# Fitting a minibinder to a YhcH/YjgK/YiaL family protein

A lysine on a helix of the target, a YhcH/YjgK/YiaL family protein from Bacillota, offered a binder two kinds of chemistry: a charged tip to pair with and a hydrocarbon stem to lean against. The starting design, an 83-residue minibinder, met it with both acidic and aromatic side chains. All structures here came from models, and their binding effects were computed rather than measured.

Target sequence: MYFGSIETLEQTKRQYPPAIAKALQYLKDNREQFLSMDAGVYPIEGQQIYAQVVNLETKKKEDTRPEVHRKYIDVQFSVEGNERIGFAADTGNNAVDEDLAAEKDIIFYKQAENEMELLMQPGQFAVFFPEDVHRPGCQNGGGASLRKVIVKVSTAVL

Starting binder: GLSEREKIILMGAFELEEMSEEELEALIEALEEARREFRRHHHHHHHHHHYFFLYGYLDDYAYEENLSNLLRKARERLERRRQ

In silico complex, binder last:
């Protein structure tokens, strides 16, 4: 798991794998445009790297589920609003709630052991690999409206 | 795997500019049907469902917005092809 800001990307870029650095550079280059782009899908490198612009309403943590992806890496980027994202290393001890890995590239867990929280603010990003459990969309003290970009990076190009 | 409807929606999301008139018509029909199904379910419950869209699940609000935007883009593209 990586957590950082696009404002320091020029200093931190060398620490990321090339496909992740490409995704982060895309986020930096398009930051202003994301405020007005339609929600939807924007290819970066075919289906191997693509951005998804989404508008969401955050929920109470108890109304969310922790999840993992097996085929794609999530690069989650805050455009506007506030979000808490739960994080835990996937050590194999989490009870499966719903396994949709084959069809939809997602597994939902009932709970995540030793879960911590990332406080996402505009300009910040978090990178969740297949071994990183994340619980997106949690409320951060009030307003529910959230605009974010999720760049999906195929593990095949990592 | 993906249903035939899901496959054409995926093609629309990634290859909209390359789709033929016939493919665009099929995409519009698929998107209209997906949105009708969503609206029937959304009207009758308060369940916390996630909907499939492009290798991920979206909440109700994000799903309907993504469908509507792609549908609008598909209709605009078809209109330009007929001109």

That lysine, target K104, paired with binder E6 and lay against binder F52 and Y57. Each candidate was built on the baseline, the best design so far. Residues below belong to the binder unless marked as the target's.

## The third helix and the turn between strands

The first candidate combined A13V, D59E and E65D. A13 and D59 had only grazed the target, while E65 rested against target A39 and hydrogen-bonded to target N55. The candidate was predicted to bind far more weakly. V13 met target V41 and E59 paired with target K59, but D65 lost the hydrogen bond, suggesting that aspartate was too short.

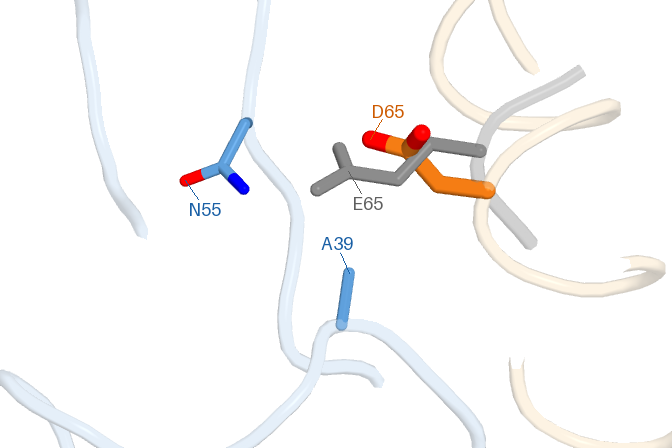
E65D beside target A39 and N55, with the old side chain gray, the new one orange and target residues blue. These views use one predicted model apiece and draw its polar contacts as dashes; only those that persist from model to model count as bonds in the text.

Next came F52Y, L54A and Y55G. F52 had touched target K104, L54 target V41, and Y55 target Y50, which also bonded to the L54 backbone. This set was predicted to strengthen binding and became the baseline. Y52 kept the lysine contact, the backbone bond moved to G55, and A13 settled against target V41. Smaller turn residues may have let the binder sit more comfortably.

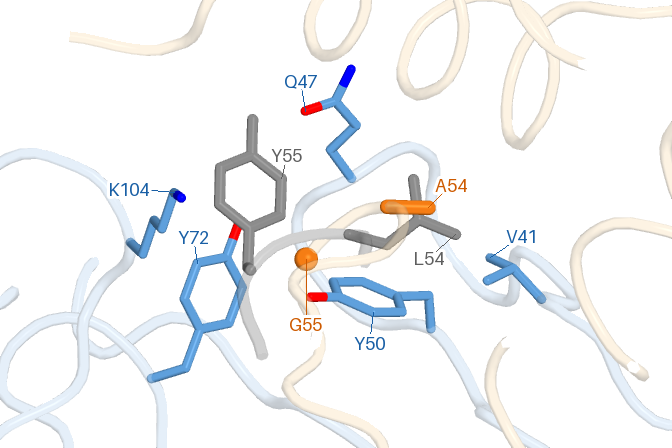
Y55G and L54A near target V41, Q47 and Y50.

G55I and K73I replaced that backbone-bonded glycine and a lysine that skimmed target D38 and Y42. The pair scored far below the baseline. I55 lay against target Y50 and Y72 without the backbone bond, and I73 found no lasting partner. Glycine's flexibility probably suited the turn better than added bulk.

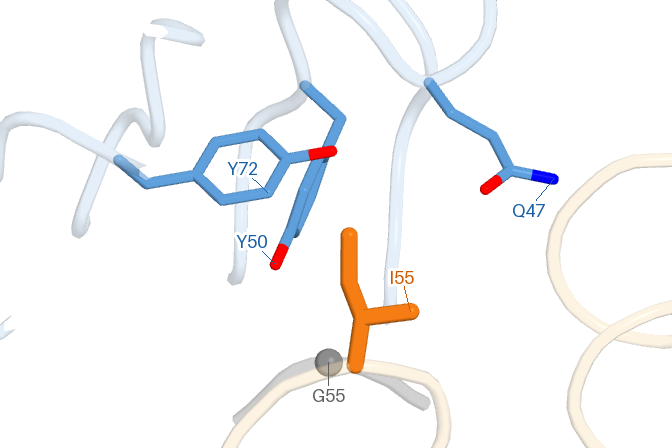
G55I among target Q47, Y50 and Y72.

## The second strand and a neighbouring loop

H50E and L58Y changed two marginal contacts, H50 near target K59 and R65, and L58 near target V54. Together they were predicted to stabilize the complex, and both were carried forward. E50 formed a salt bridge with target R65 and touched target F108, while Y58 covered target V54 and hydrogen-bonded to target Q52. The charge pairing, the tyrosine's ring and hydroxyl, or both could explain the gain.

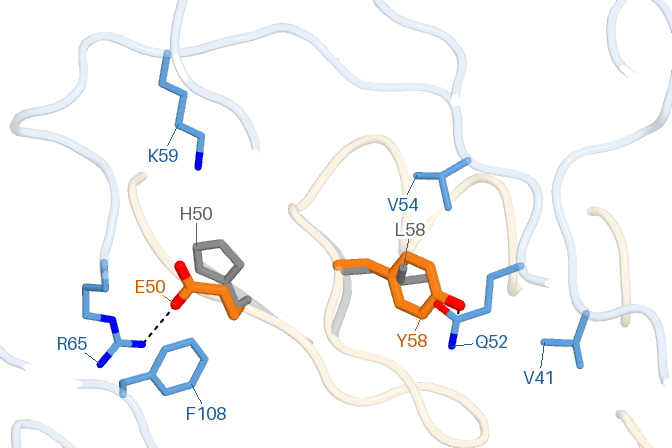
H50E and L58Y with target Q52, V54, R65 and F108.

Another candidate carried H41R, Y57V and Y63F. Of the original residues, only Y57 had steady contacts, spanning target L100, K104, I106 and F108. Predicted binding weakened sharply, and the binder could not be placed reliably. Valine may have been too small for this largely hydrophobic patch, though no contacts were available to check.

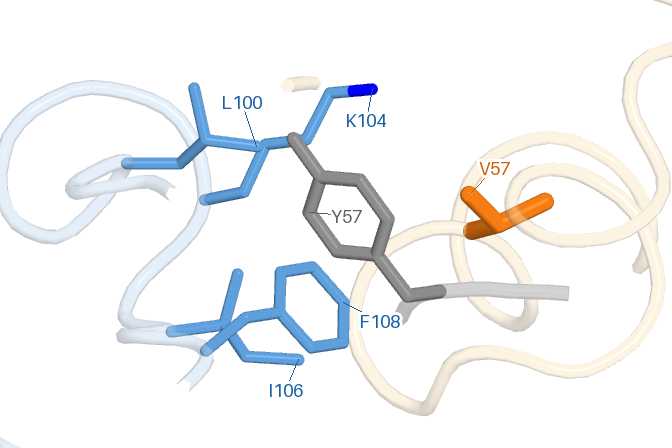
Y57V with target L100, K104, I106 and F108.

G56Q and D60P altered a glycine that brushed target Q52 and an aspartate with no regular partner. The result scored below the baseline, although Q56 now pressed against target Q52. The contacts did not explain the drop, but proline may have strained the third helix.

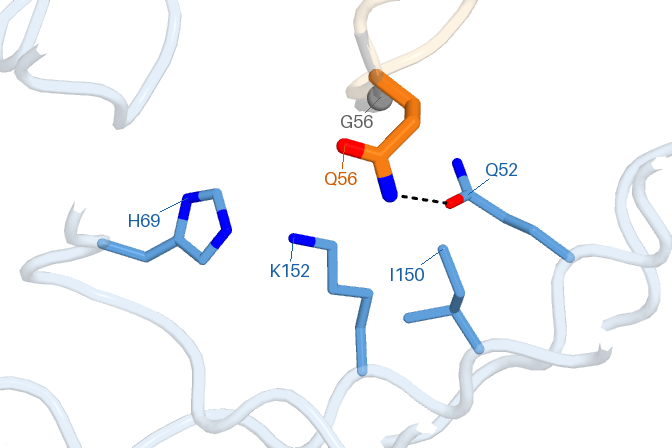
G56Q near target Q52, H69, I150 and K152.

## The first strand and second helix

F38I and F53L removed two aromatic rings, with F38 off the interface and F53 just reaching target V41. This candidate was predicted to bind more weakly. New backbone bonds reached target Y50, Q52 and K152, but F14 left target P43 and G46, and E50 left target F108. The lost packing may have outweighed the added bonds.

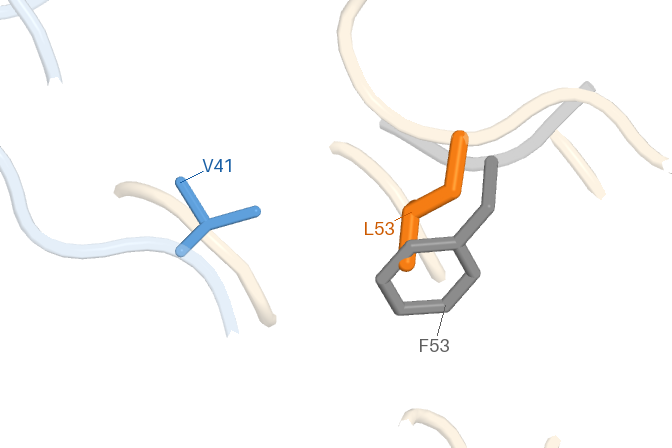
F53L beside target V41.

F53L was then combined with A26E and G56Q. A26 had no stable contact, while F53 and G56 lightly touched target V41 and Q52, respectively. The trio was predicted to destabilize the complex. Q56 gained a hydrogen bond to target K152, and L53 held no contact, leaving the cause unclear.

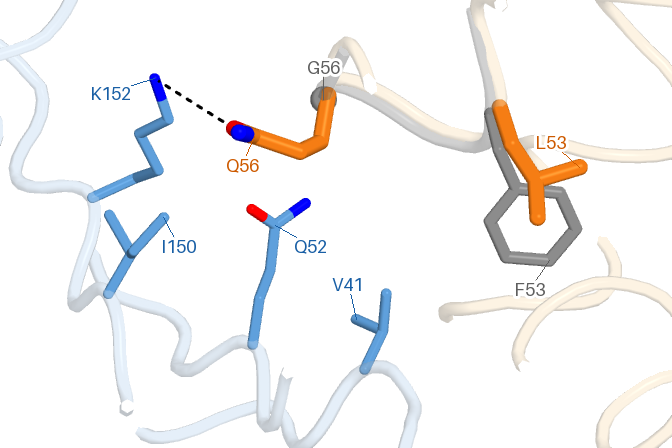
G56Q and F53L with target V41, Q52 and K152.

H44R, F53L and Y57V changed a histidine outside the interface, the phenylalanine near target V41 and the tyrosine on the hydrophobic patch. Binding was predicted to weaken greatly. V57 retained only target F108, and Y61 slipped off target N55. Poorer coverage of the patch was a plausible contributor, even though Y52 reached target L100.

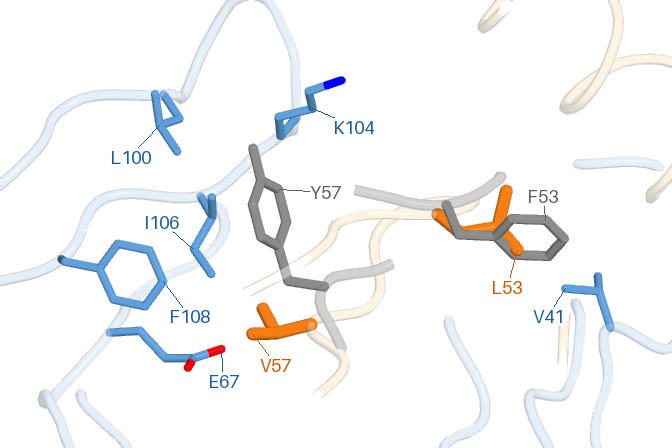
Y57V and F53L with target V41, L100, K104, I106 and F108.

## Contacts from the flanking helices

Y57Q and E65H changed the tyrosine lying across target L100, K104, I106 and F108, and the glutamate that met target A39 and N55. The candidate was predicted to bind much more weakly, and its position on the target was too uncertain to reveal new contacts. Polar glutamine may have suited the hydrophobic patch poorly, although the histidine could also have contributed.

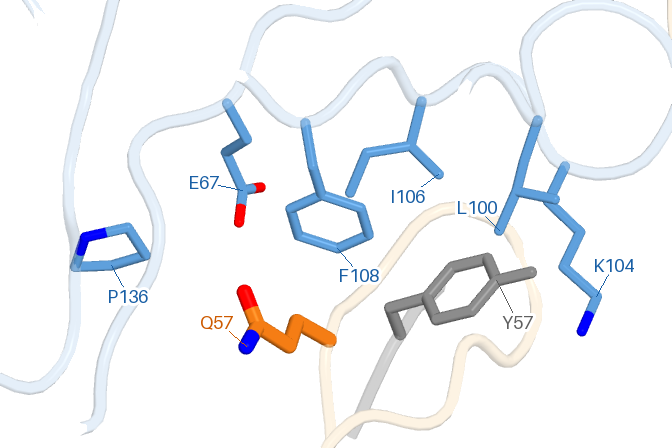
Y57Q with target L100, K104, I106 and F108.

A13L and R72L replaced an alanine resting on target V41 and an arginine paired with target D38. They scored well below the baseline. L13 still touched the valine, but the salt bridge vanished, as did the G55 backbone bond to target Y50. Lost charge pairing or crowding at position 13 could have been responsible.

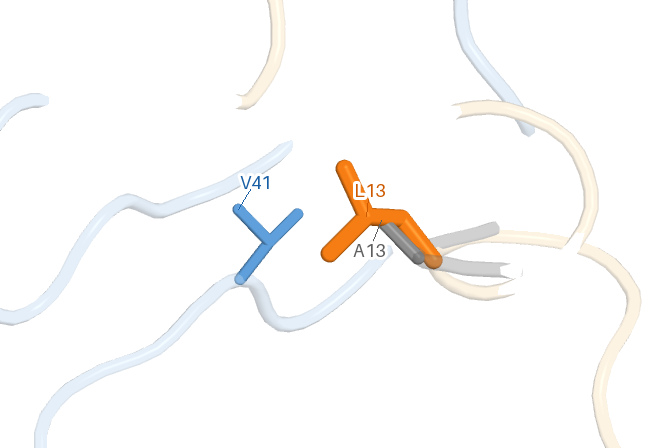
A13L next to target V41.

Y52H, Y58L and E65Q came together. Y52 had contacted target K104, Y58 target Q52 and V54, and E65 target A39 and N55. The complex was predicted to be much less stable. H52 and Q65 preserved their contacts, but L58 lost the bond to target Q52, and L2 left target K104. The missing hydroxyl may have mattered, though its effect was not isolated.

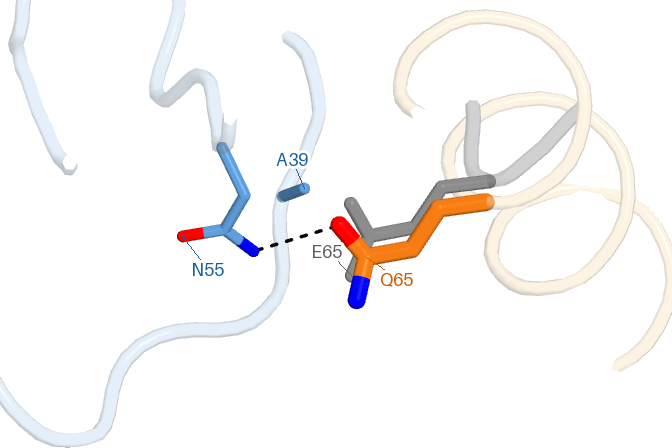
E65Q beside target A39 and N55.

## Around the target's lysine

L2I, E6D and Y57K each changed a partner of target K104, including its salt bridge to E6. Far weaker binding was predicted. I2 and D6 both disengaged, while K57 paired with target E67 and kept target I106 and F108. The new charge pair apparently could not repay the losses around the target's lysine.

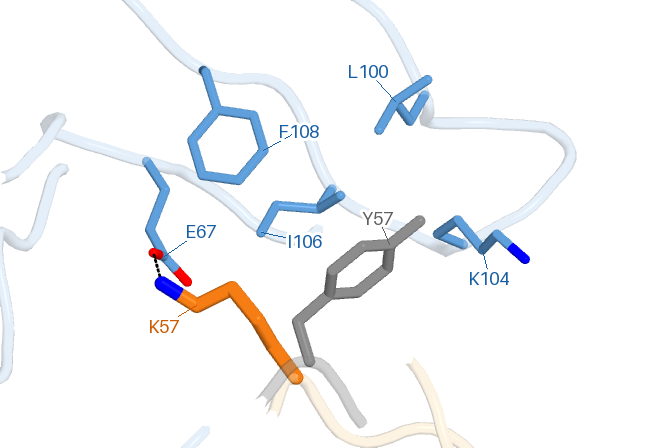
Y57K among target E67, L100, K104, I106 and F108.

E50R and Y57I reversed the charge facing target R65 and replaced the ring on the hydrophobic patch. This candidate scored about level with the baseline, which was retained. R50 switched to target E67, and I57 touched only target I106. Isoleucine may have been an adequate hydrophobic substitute, or gains elsewhere, including N66 contacts with target A39 and G40, may have offset a loss.

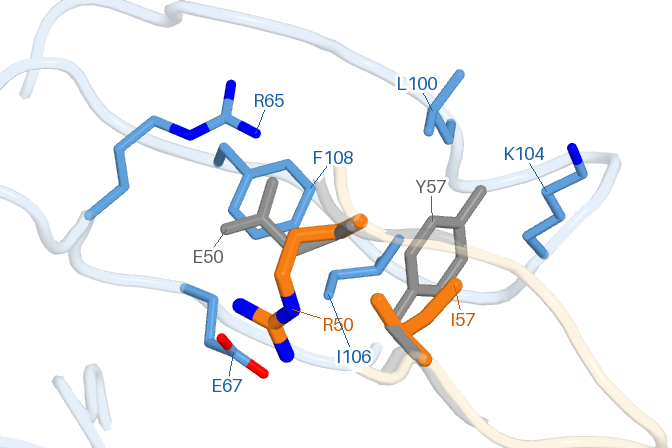
Y57I and E50R with target R65, E67, I106 and F108.

E6K, Y58K and E65L replaced the polar partners of target K104, Q52 and N55, respectively. They were predicted to destabilize the complex severely, and no dependable binding arrangement emerged. Repulsion between K6 and target K104, along with lost hydrogen bonds, was a reasonable but unconfirmed explanation.

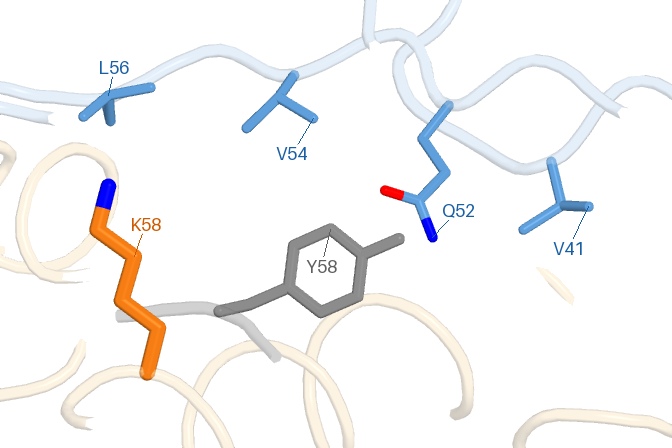
Y58K laid onto the baseline's pose, near target V41, Q52, V54 and L56.

## The whole interface

The best design carried H50E, F52Y, L54A, Y55G and L58Y. It was predicted to bind far more tightly than the start, with a confidently modelled interface.

Final binder: GLSEREKIILMGAFELEEMSEEELEALIEALEEARREFRRHHHHHHHHHEYYFAGGYYDDYAYEENLSNLLRKARERLERRRQ

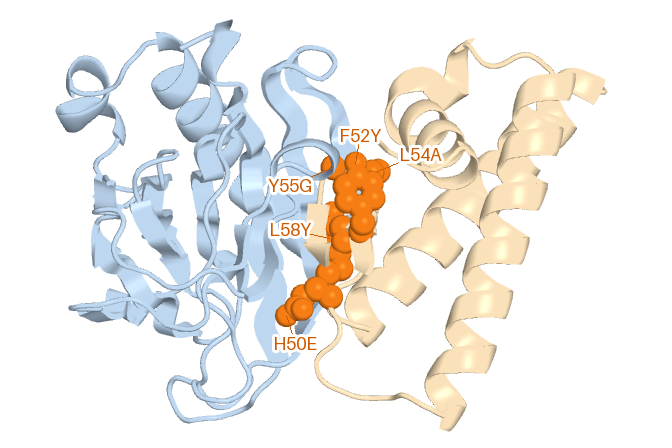
The final complex, with the target pale blue, the binder pale orange and side chains changed from the start as orange spheres.

The predictions favored hydrophobic cover from F14 over target V41, P43 and Y50, and from Y57 over target L100, K104, I106 and F108. Isoleucine at 57 was tolerated alongside R50, whereas candidates with valine, glutamine or lysine there fared badly. The preferred turn was small, with alanine at 54 and glycine at 55.

Around these, the predictions favored polar side chains with enough reach: E6 for target K104, E50 for target R65, Y58 for target Q52, E65 for target N55 and R72 for target D38. Because substitutions came in groups, individual effects remained inferences, but the pattern argued against shortening these side chains, stripping their polar groups or crowding the turn.